The target is a MarR family winged helix-turn-helix transcriptional regulator from Staphylococcus.

Target sequence: MKRDNQSLNKEFYFNLYNVQRNISRYFTNINLKEFDITYPQFLVLNILWQENTTNVKTIVNSLGLDTGTISPLLKRMENKGLIKRQRSDLDQREVFLYLTEKSIEIANSLDNVINENKAIASLSDSEIKEMNKLLLKILEDK

Starting binder: PRNILSKERFELNLNLWRAQVKIAQASDLYEKYFGGAFDDDDDDDFDFDEAFKKFFPDLFRRLDQ

Co-folded model of the target and the binder:
């Protein structure tokens, strides 16, 4: 019966939303109380912490948000002193993002308090890799 | 001594975020599956507006700024 397949899909999307919400709430509570950082700002910072620099195109693709949403997000982060923006001389209109002393200090402080995401601490590394594989399959929208 | 999250565990955070955004962008699918689940209720434990406000602060910017 097709009814069971539709219930499974609905339950899957609801569970996916709840997992994402729980992860976001975990980091928001830590970041909101200490550093005044929202979860999407934390995601941008984490990209920069791992890669040192990135461009706006990478942030758009990584977060899956449109440019109309990303530009105000980055502007607010710049006004908070979390990032610097610099226009590229090589590519017209390409804007690169850099960490600031403030955001580097935040990373050091968070490293002392947070070592792993406890919202998914029950998953093994192999389960994390398998989940990422499945999520990427969904994200590619074949 | 490690980063805040391992690369793979941060990728999971990113991929879960992107999957949720993709679902929201497919508005007929999003409303059909998530809106219907909460149509009849005052379920204070699940607050789409509050969740979106935290995920997309620029979309719910207040006028008093």
């Amino acid at each position: 019966m097709k009814r069971d397949n539709q219930s499974l899909n609905k339950e899957f999307y609801f569970n996916l939303y709840n997992v994402q919400r729980n992860i976001s709430r975990y980091f928001t509570n830590i970041n909101l109380k200490e550093f005044d950082i929202t979860y999407p700002q934390f995601l941008v910072l984490n990209i920069l912490w791992q890669e040192n620099t990135t461009n706006v195109k990478t942030i758009v693709n990584s977060l899956g948000l449109d440019t109309g949403t990303i530009s105000p997000l980055l502007k607010r982060m710049e006004n908070k002193g979390l990032i610097k923006r610099q226009r590229s001389d090589l590519d017209q209109r390409e804007v690169f993002l850099y960490l600031t002393e403030k955001s580097i200090e935040i990373a050091n402080s968070l490293d002392n308090v947070i070592n792993e995401n406890k919202a998914i601490a029950s998953l093994s590394d192999s389960e994390i890799k398998e989940m990422n594989k499945l999520l990427l399959k969904i994200l590619e929208d074949k | 001594p490690r980063n805040i999250l391992s690369k793979e565990r941060f990728e999971l955070n990113l991929n879960l975020w992107r999957a949720q955004v993709k679902i929201a962008q497919a508005s007929d699918l999003y409303e059909k599956y998530f809106g219907g689940a909460f149509d009849d209720d005052d379920d204070d434990d699940f607050d789409f507006d509050e969740a979106f406000k935290k995920f997309f602060p620029d979309l719910f910017r207040r006028l008093d700024q």

Every structure here is computed, as is every gain, loss or tie, and none has been measured.

The first mutant is Q25V/F55Y. Binder Gln25, in helix 1, hydrogen bonds to the backbone of target Gly64, while Phe55, in helix 3, has no lasting contact. Predicted binding is essentially unchanged, so the starting design remains the reference, the best design so far. Neither new residue holds on to the target. Valine cannot make the hydrogen bond, which appears to be dispensable here.

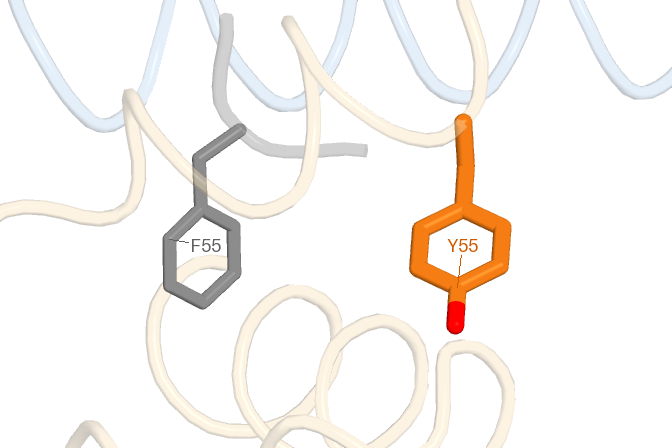
F55Y, with the old binder laid onto the new pose, the old side chain gray and the new one orange; target residues, blue in these close-ups, are too distant to be drawn. Throughout, dashed lines are the polar contacts of just the one model drawn; the text follows the consensus of the predictions, so the two can differ.

F10L/D58E changes binder Phe10, which lies in helix 1 against target Leu43, Asn46, Ile47 and Gln50, and Asp58, a helix 3 residue with no steady partner. The mutant is predicted to bind more tightly and becomes the reference. Leu10 keeps these contacts except Leu43, Glu58 stays clear, and binder Arg2 gains a salt bridge to target Asp111. A smaller, more flexible hydrophobic side chain may fit this patch better, though the mutations were not tested separately.

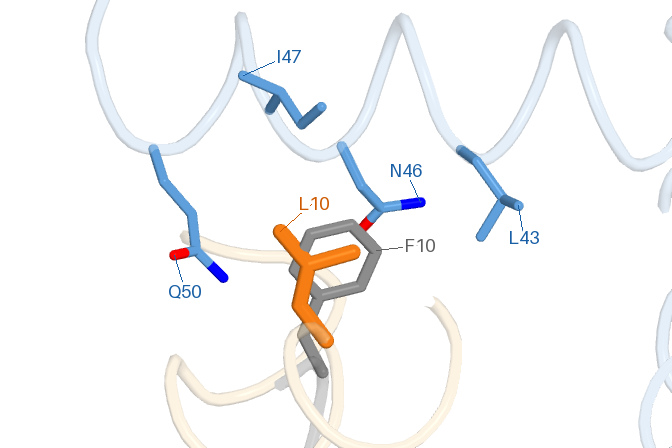
F10L beside target Leu43, Asn46, Ile47 and Gln50.

W17M/F38I replaces two aromatics. Binder Trp17 packs against target Tyr39, Pro40, Leu43 and Leu63 and hydrogen bonds to the Leu63 backbone. Phe38, in helix 2, covers target Pro40, Thr69, Pro72 and Leu73, and its backbone bonds to Arg76. The pair is computed to be unfavorable. Met17 loses Pro40 and, lacking the indole NH, the hydrogen bond, while Ile38 makes no stable contact. Either loss could explain the drop.

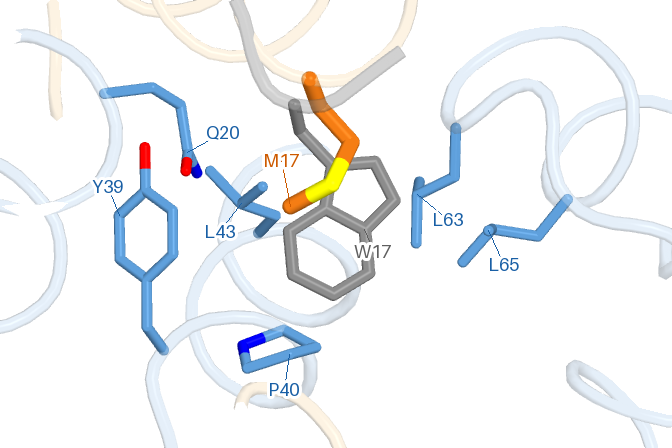
W17M among target Gln20, Tyr39, Pro40, Leu43, Leu63 and Leu65.

E8Y/L14K falls within helix 1. Binder Glu8 rests on target Lys129, with a backbone hydrogen bond to Asn132, and Leu14 meets target Leu43, Ile47 and Ser62. Predicted binding is reduced. Tyr8 keeps the old contacts and adds Asp125, but Lys14 retains only Ile47. Placing a charge against a largely hydrophobic patch is the likelier cause.

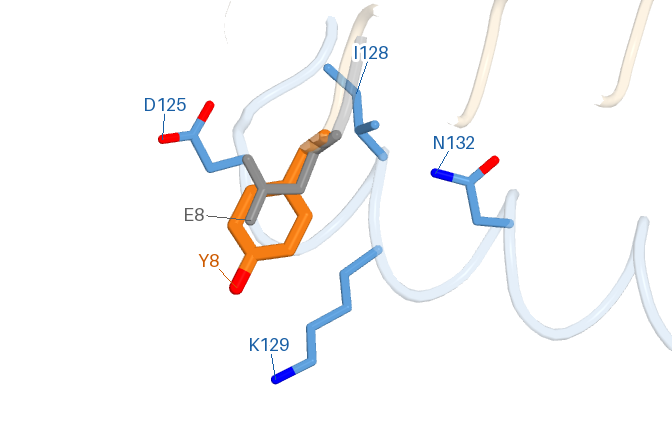
E8Y near target Asp125, Ile128, Lys129 and Asn132.

In K7Y/F34L, binder Lys7 only grazes target Gln50, and Phe34, in helix 2, sits on target Leu65 and Thr69. This mutant is inferior by the score. Tyr7 settles onto Gln50, Leu34 no longer reaches Thr69, and binder Arg2 loses its salt bridge to target Asp111. The cost may come from the smaller side chain at 34 or from a shifted N-terminal loop.

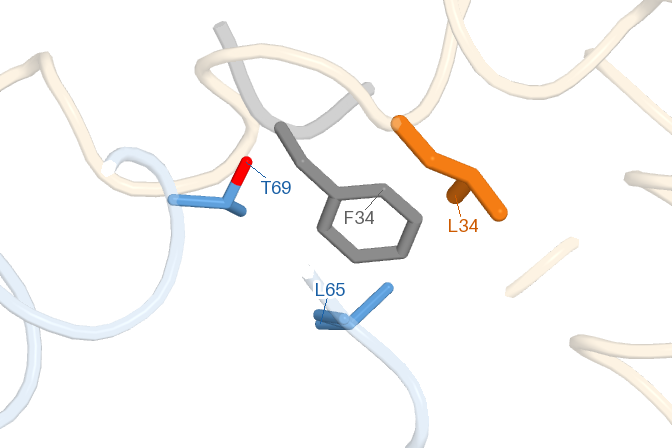
F34L with target Leu65 and Thr69.

L5A/R18G trims two side chains. Binder Leu5, in the N-terminal loop, packs against target Phe27, Phe42 and Asn46, with a backbone bond to Gln50. Arg18, in helix 1, lies along target Ser62, Leu63, Gly64 and Leu139. Predicted binding holds about level, and the reference stays. Ala5 merely brushes Asn115, and Gly18 hardly reaches Leu139. New contacts from binder Ser6 and Arg9 around target Asn115 may make up for the lost packing.

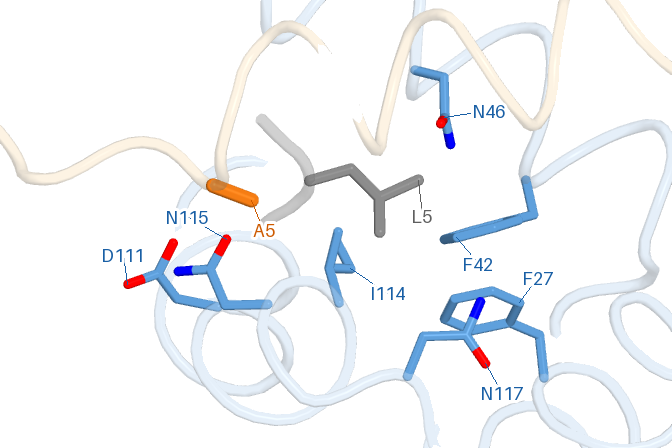
L5A in the region of target Phe27, Phe42, Asn46, Ile114 and Asn115.

Next comes E11A/F56W. Binder Glu11 leans on target Asn132 from helix 1, and Phe56 touches target Lys10 and Tyr13 from helix 3. Predicted binding is greatly improved, making this the new reference. Ala11 all but leaves Asn132, while Trp56 packs against Tyr13 and Tyr17. The broad indole plausibly suits these tyrosines, but removing a charge and placing a helix-favoring alanine at 11 could matter as much.

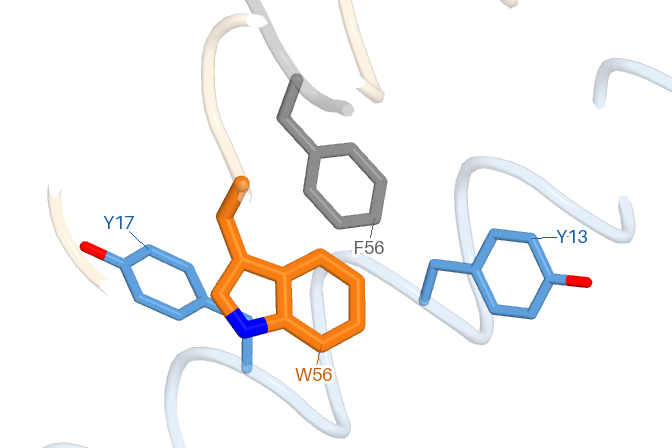
F56W with target Tyr13 and Tyr17, the old binder laid onto the new pose.

L12F/F38K alters binder Leu12, which sits among target Ile120, Ile128, Met131 and Asn132, and Phe38, which in this reference lies on target Asp66, Gly68 and Thr69. The mutant is superior by the score and is carried forward. Phe12 keeps the hydrophobic partners and the backbone bond to Asn132, and also reaches Leu135. Lys38 forms a salt bridge with Asp66 while staying on Gly68. A fuller pocket and a matched charge are both reasonable sources of the gain.

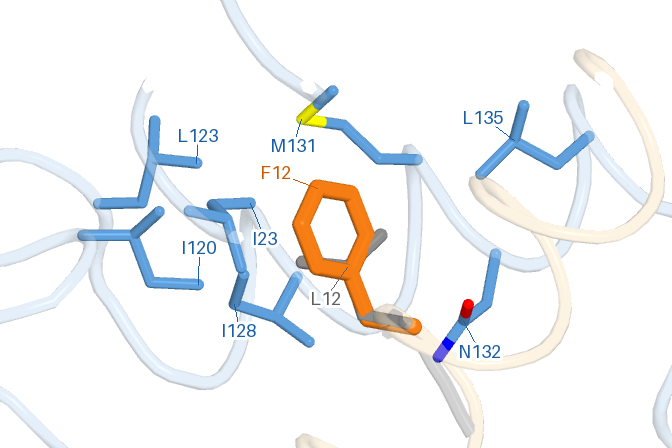
L12F surrounded by target Ile120, Leu123, Ile128, Met131, Asn132 and Leu135.

I23W/W56Y involves binder Ile23, in helix 1, which touches target Tyr13, and Trp56, which touches both Tyr13 and Tyr17. The result is a tie by the score, and neither mutation is kept. Trp23 still meets Tyr13, and Tyr56 holds only Tyr17. Position 56 may accept either ring, or the extra bulk at 23 may offset a loss.

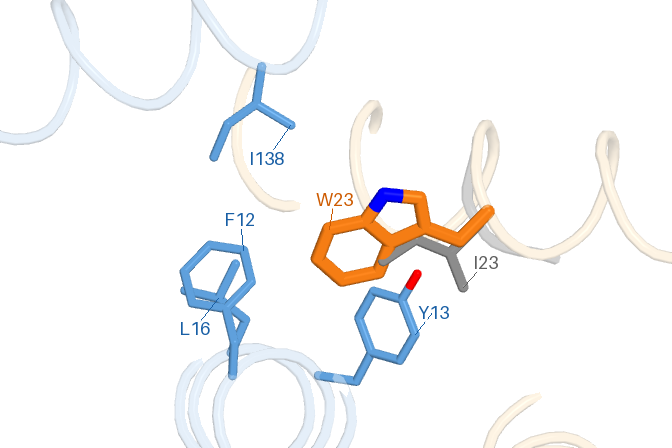
I23W near target Phe12, Tyr13, Leu16 and Ile138.

With I4K/K38N, the binder gives up Ile4, which nestles among target Phe42, Trp49, Ala107, Leu110, Asp111 and Ile114, and Lys38, the partner of target Asp66. It is predicted to bind more weakly. Lys4 leaves the pocket and just skims Asn115, while Asn38 keeps Gly68 without the salt bridge. A charged side chain probably suits that greasy pocket poorly, though the lost ion pair may share the blame.

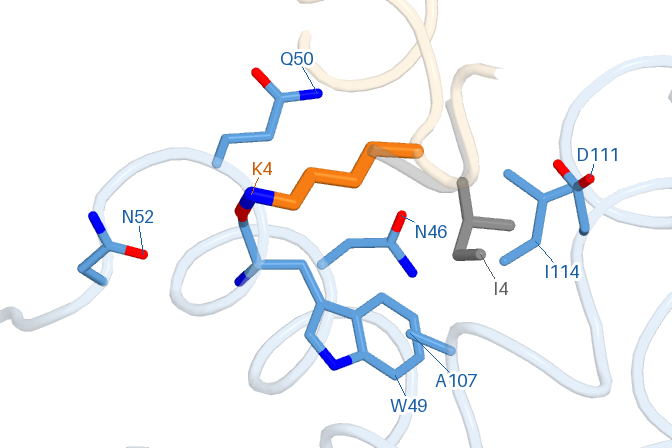
I4K with target Asn46, Trp49, Gln50, Ala107, Asp111 and Ile114.

V21L/D44E lengthens two side chains. Binder Val21 contacts target Leu65 from helix 1, and Asp44, in the acidic loop before helix 3, bonds through its backbone to target Arg76. The pair is computed to be neutral, leaving the reference in place. Leu21 adds Gly64 to no evident benefit. Glu44 keeps the hydrogen bond, as one might expect of a main-chain interaction.

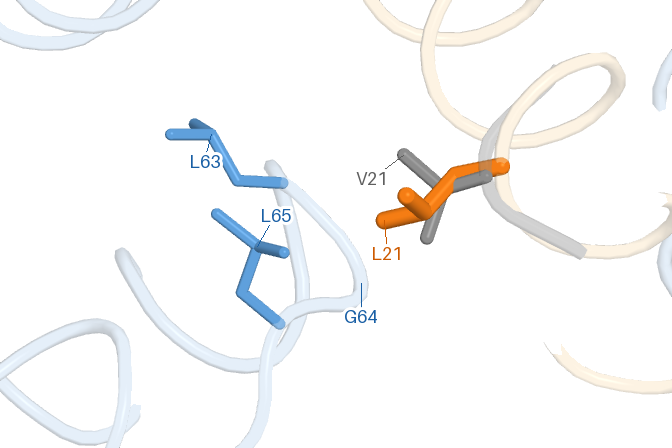
V21L beside target Leu63, Gly64 and Leu65.

D40Q/D42Q removes charge from the same loop. Binder Asp40 rests on target Pro72 and forms a salt bridge with Lys75, and the Asp42 backbone bonds to target Arg76. Predicted binding barely moves, and the aspartates stay. The glutamines preserve these contacts apart from the salt bridge, which is probably too exposed to water to be worth much.

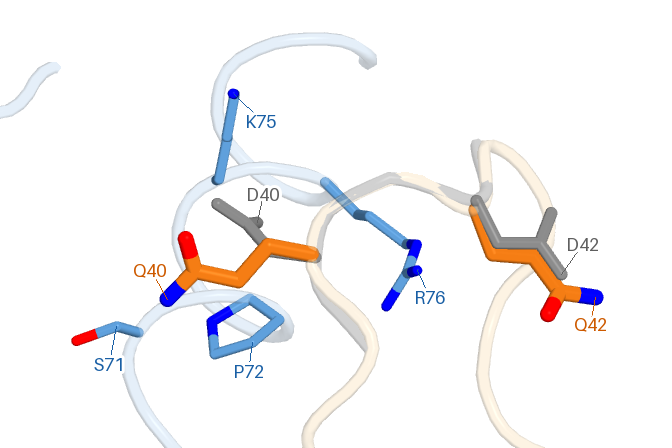
D40Q and D42Q alongside target Ser71, Pro72, Lys75 and Arg76.

In Q20E/S27G, binder Gln20 packs against the target's own Gln20, and Ser27, in the loop after helix 1, has no regular contact. The mutant scores about even with the reference and is set aside. Glu20 keeps the packing and adds a salt bridge to target Arg21, while Gly27 remains free. The new ion pair may only repay the cost of stripping water from the charges.

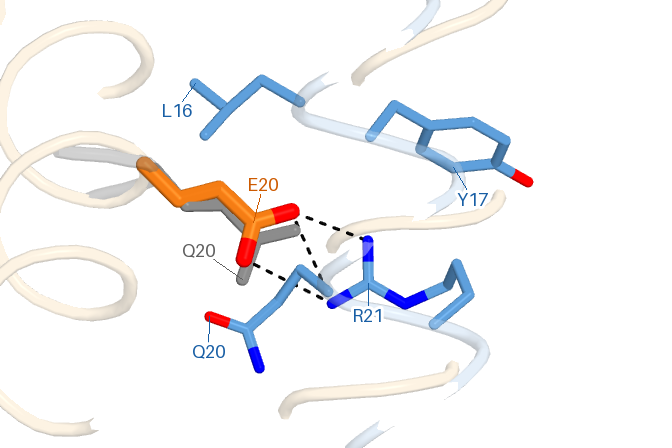
Q20E facing target Leu16, Tyr17, Gln20 and Arg21.

I23V/F48T shrinks binder Ile23, which lies on target Tyr13, and Phe48, which reaches from helix 3 to target Pro40 and Leu65. The change is computed to be unfavorable. Val23 still packs against Tyr13, but Thr48 only grazes its surroundings, and binder Lys38 loses its salt bridge to target Asp66. The likelier culprit is the small, polar threonine, which cannot cover what the ring did.

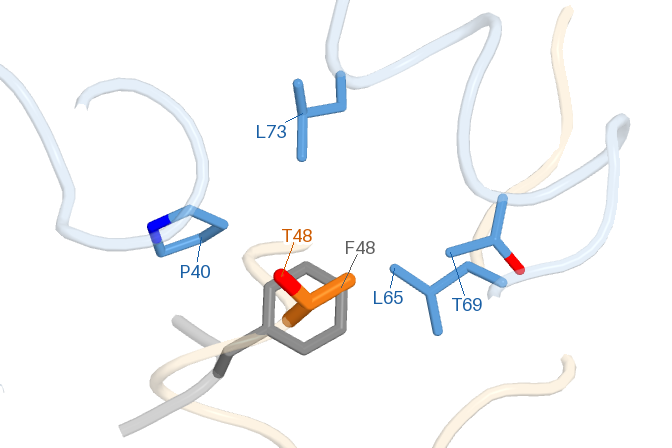
F48T with target Pro40, Leu65, Thr69 and Leu73.

E8Q/D44Q swaps acids for amides at binder Glu8, which touches target Lys129 and Asn132, and Asp44, which bonds to target Arg76. Predicted binding is much the same, so the reference stands. Both backbone hydrogen bonds survive, and Gln8 adds packing on Ile128 and a bond to the Asp125 backbone. Neither charge seems essential, which fits with Leu14 having been the more sensitive site in E8Y/L14K.

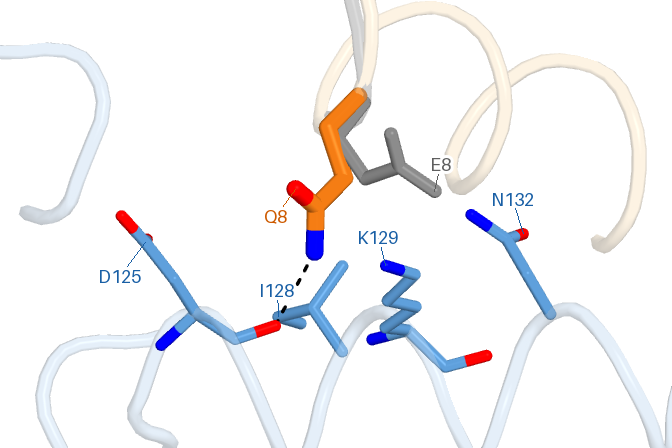
E8Q next to target Asp125, Ile128, Lys129 and Asn132.

P1M/L63I acts on the binder's two ends, where Pro1 lightly touches target Trp49 and Leu63 packs against target Lys10 and Tyr13. The mutations are computed to make no real difference and are not adopted. Met1 spreads over Trp49, Leu99 and Ile104, and Ile63 keeps the same partners. The contacts do not explain why the added packing earns nothing.

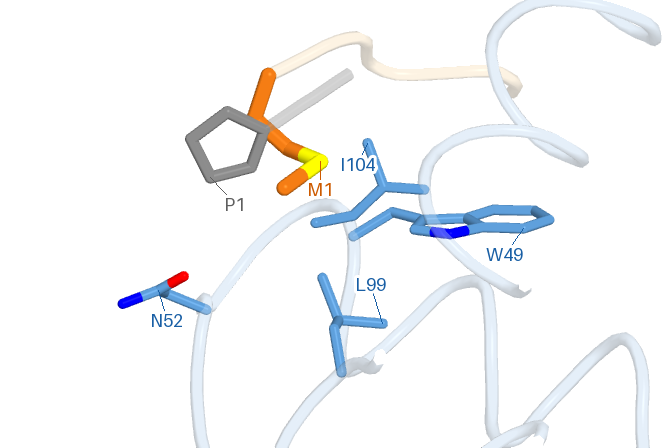
P1M near target Trp49, Asn52, Leu99 and Ile104.

The best design overall is the L12F/F38K mutant, which also carries F10L/D58E and E11A/F56W. It is predicted to bind far more tightly than the start, with a confidently modelled interface.

Final binder: PRNILSKERLAFNLNLWRAQVKIAQASDLYEKYFGGAKDDDDDDDFDFDEAFKKFWPELFRRLDQ

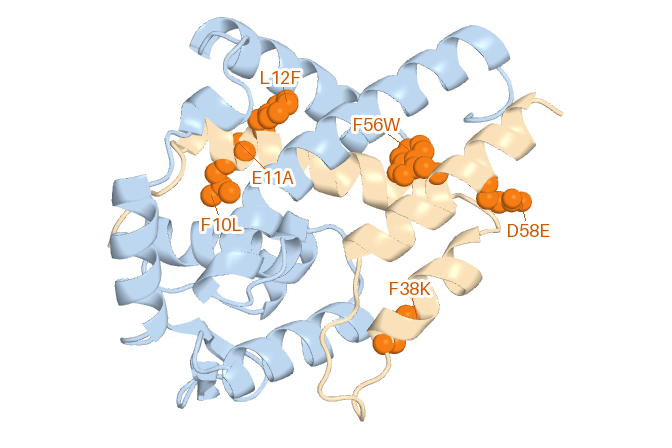
The whole final complex, with the target pale blue, the binder pale orange and the side chains that differ from the start as orange spheres.

For this target, the predictions favor a hydrophobic core along the binder's N-terminal loop and first helix: Ile4 in the pocket by target Phe42 and Trp49, leucines at 10 and 14 against Ile47, Phe12 among Ile120, Ile128 and Met131, and Trp17 by Tyr39 and Pro40, hydrogen bonded to the target's Leu63 backbone. Further along the binder, they favor Phe48 on target Pro40 and Leu65, a large aromatic at 56 by target Tyr17 together with alanine at 11, and lysine at 38 opposite target Asp66. Since the mutations came in pairs, each single assignment is an inference.

The changes to avoid, by the same predictions, are charges at binder positions 4 and 14 and smaller replacements for the rings at 17, 48 and perhaps 34. The charges at 8, 40, 42 and 44 look optional, and extra contacts from positions 1, 20 and 21 bring no computed gain.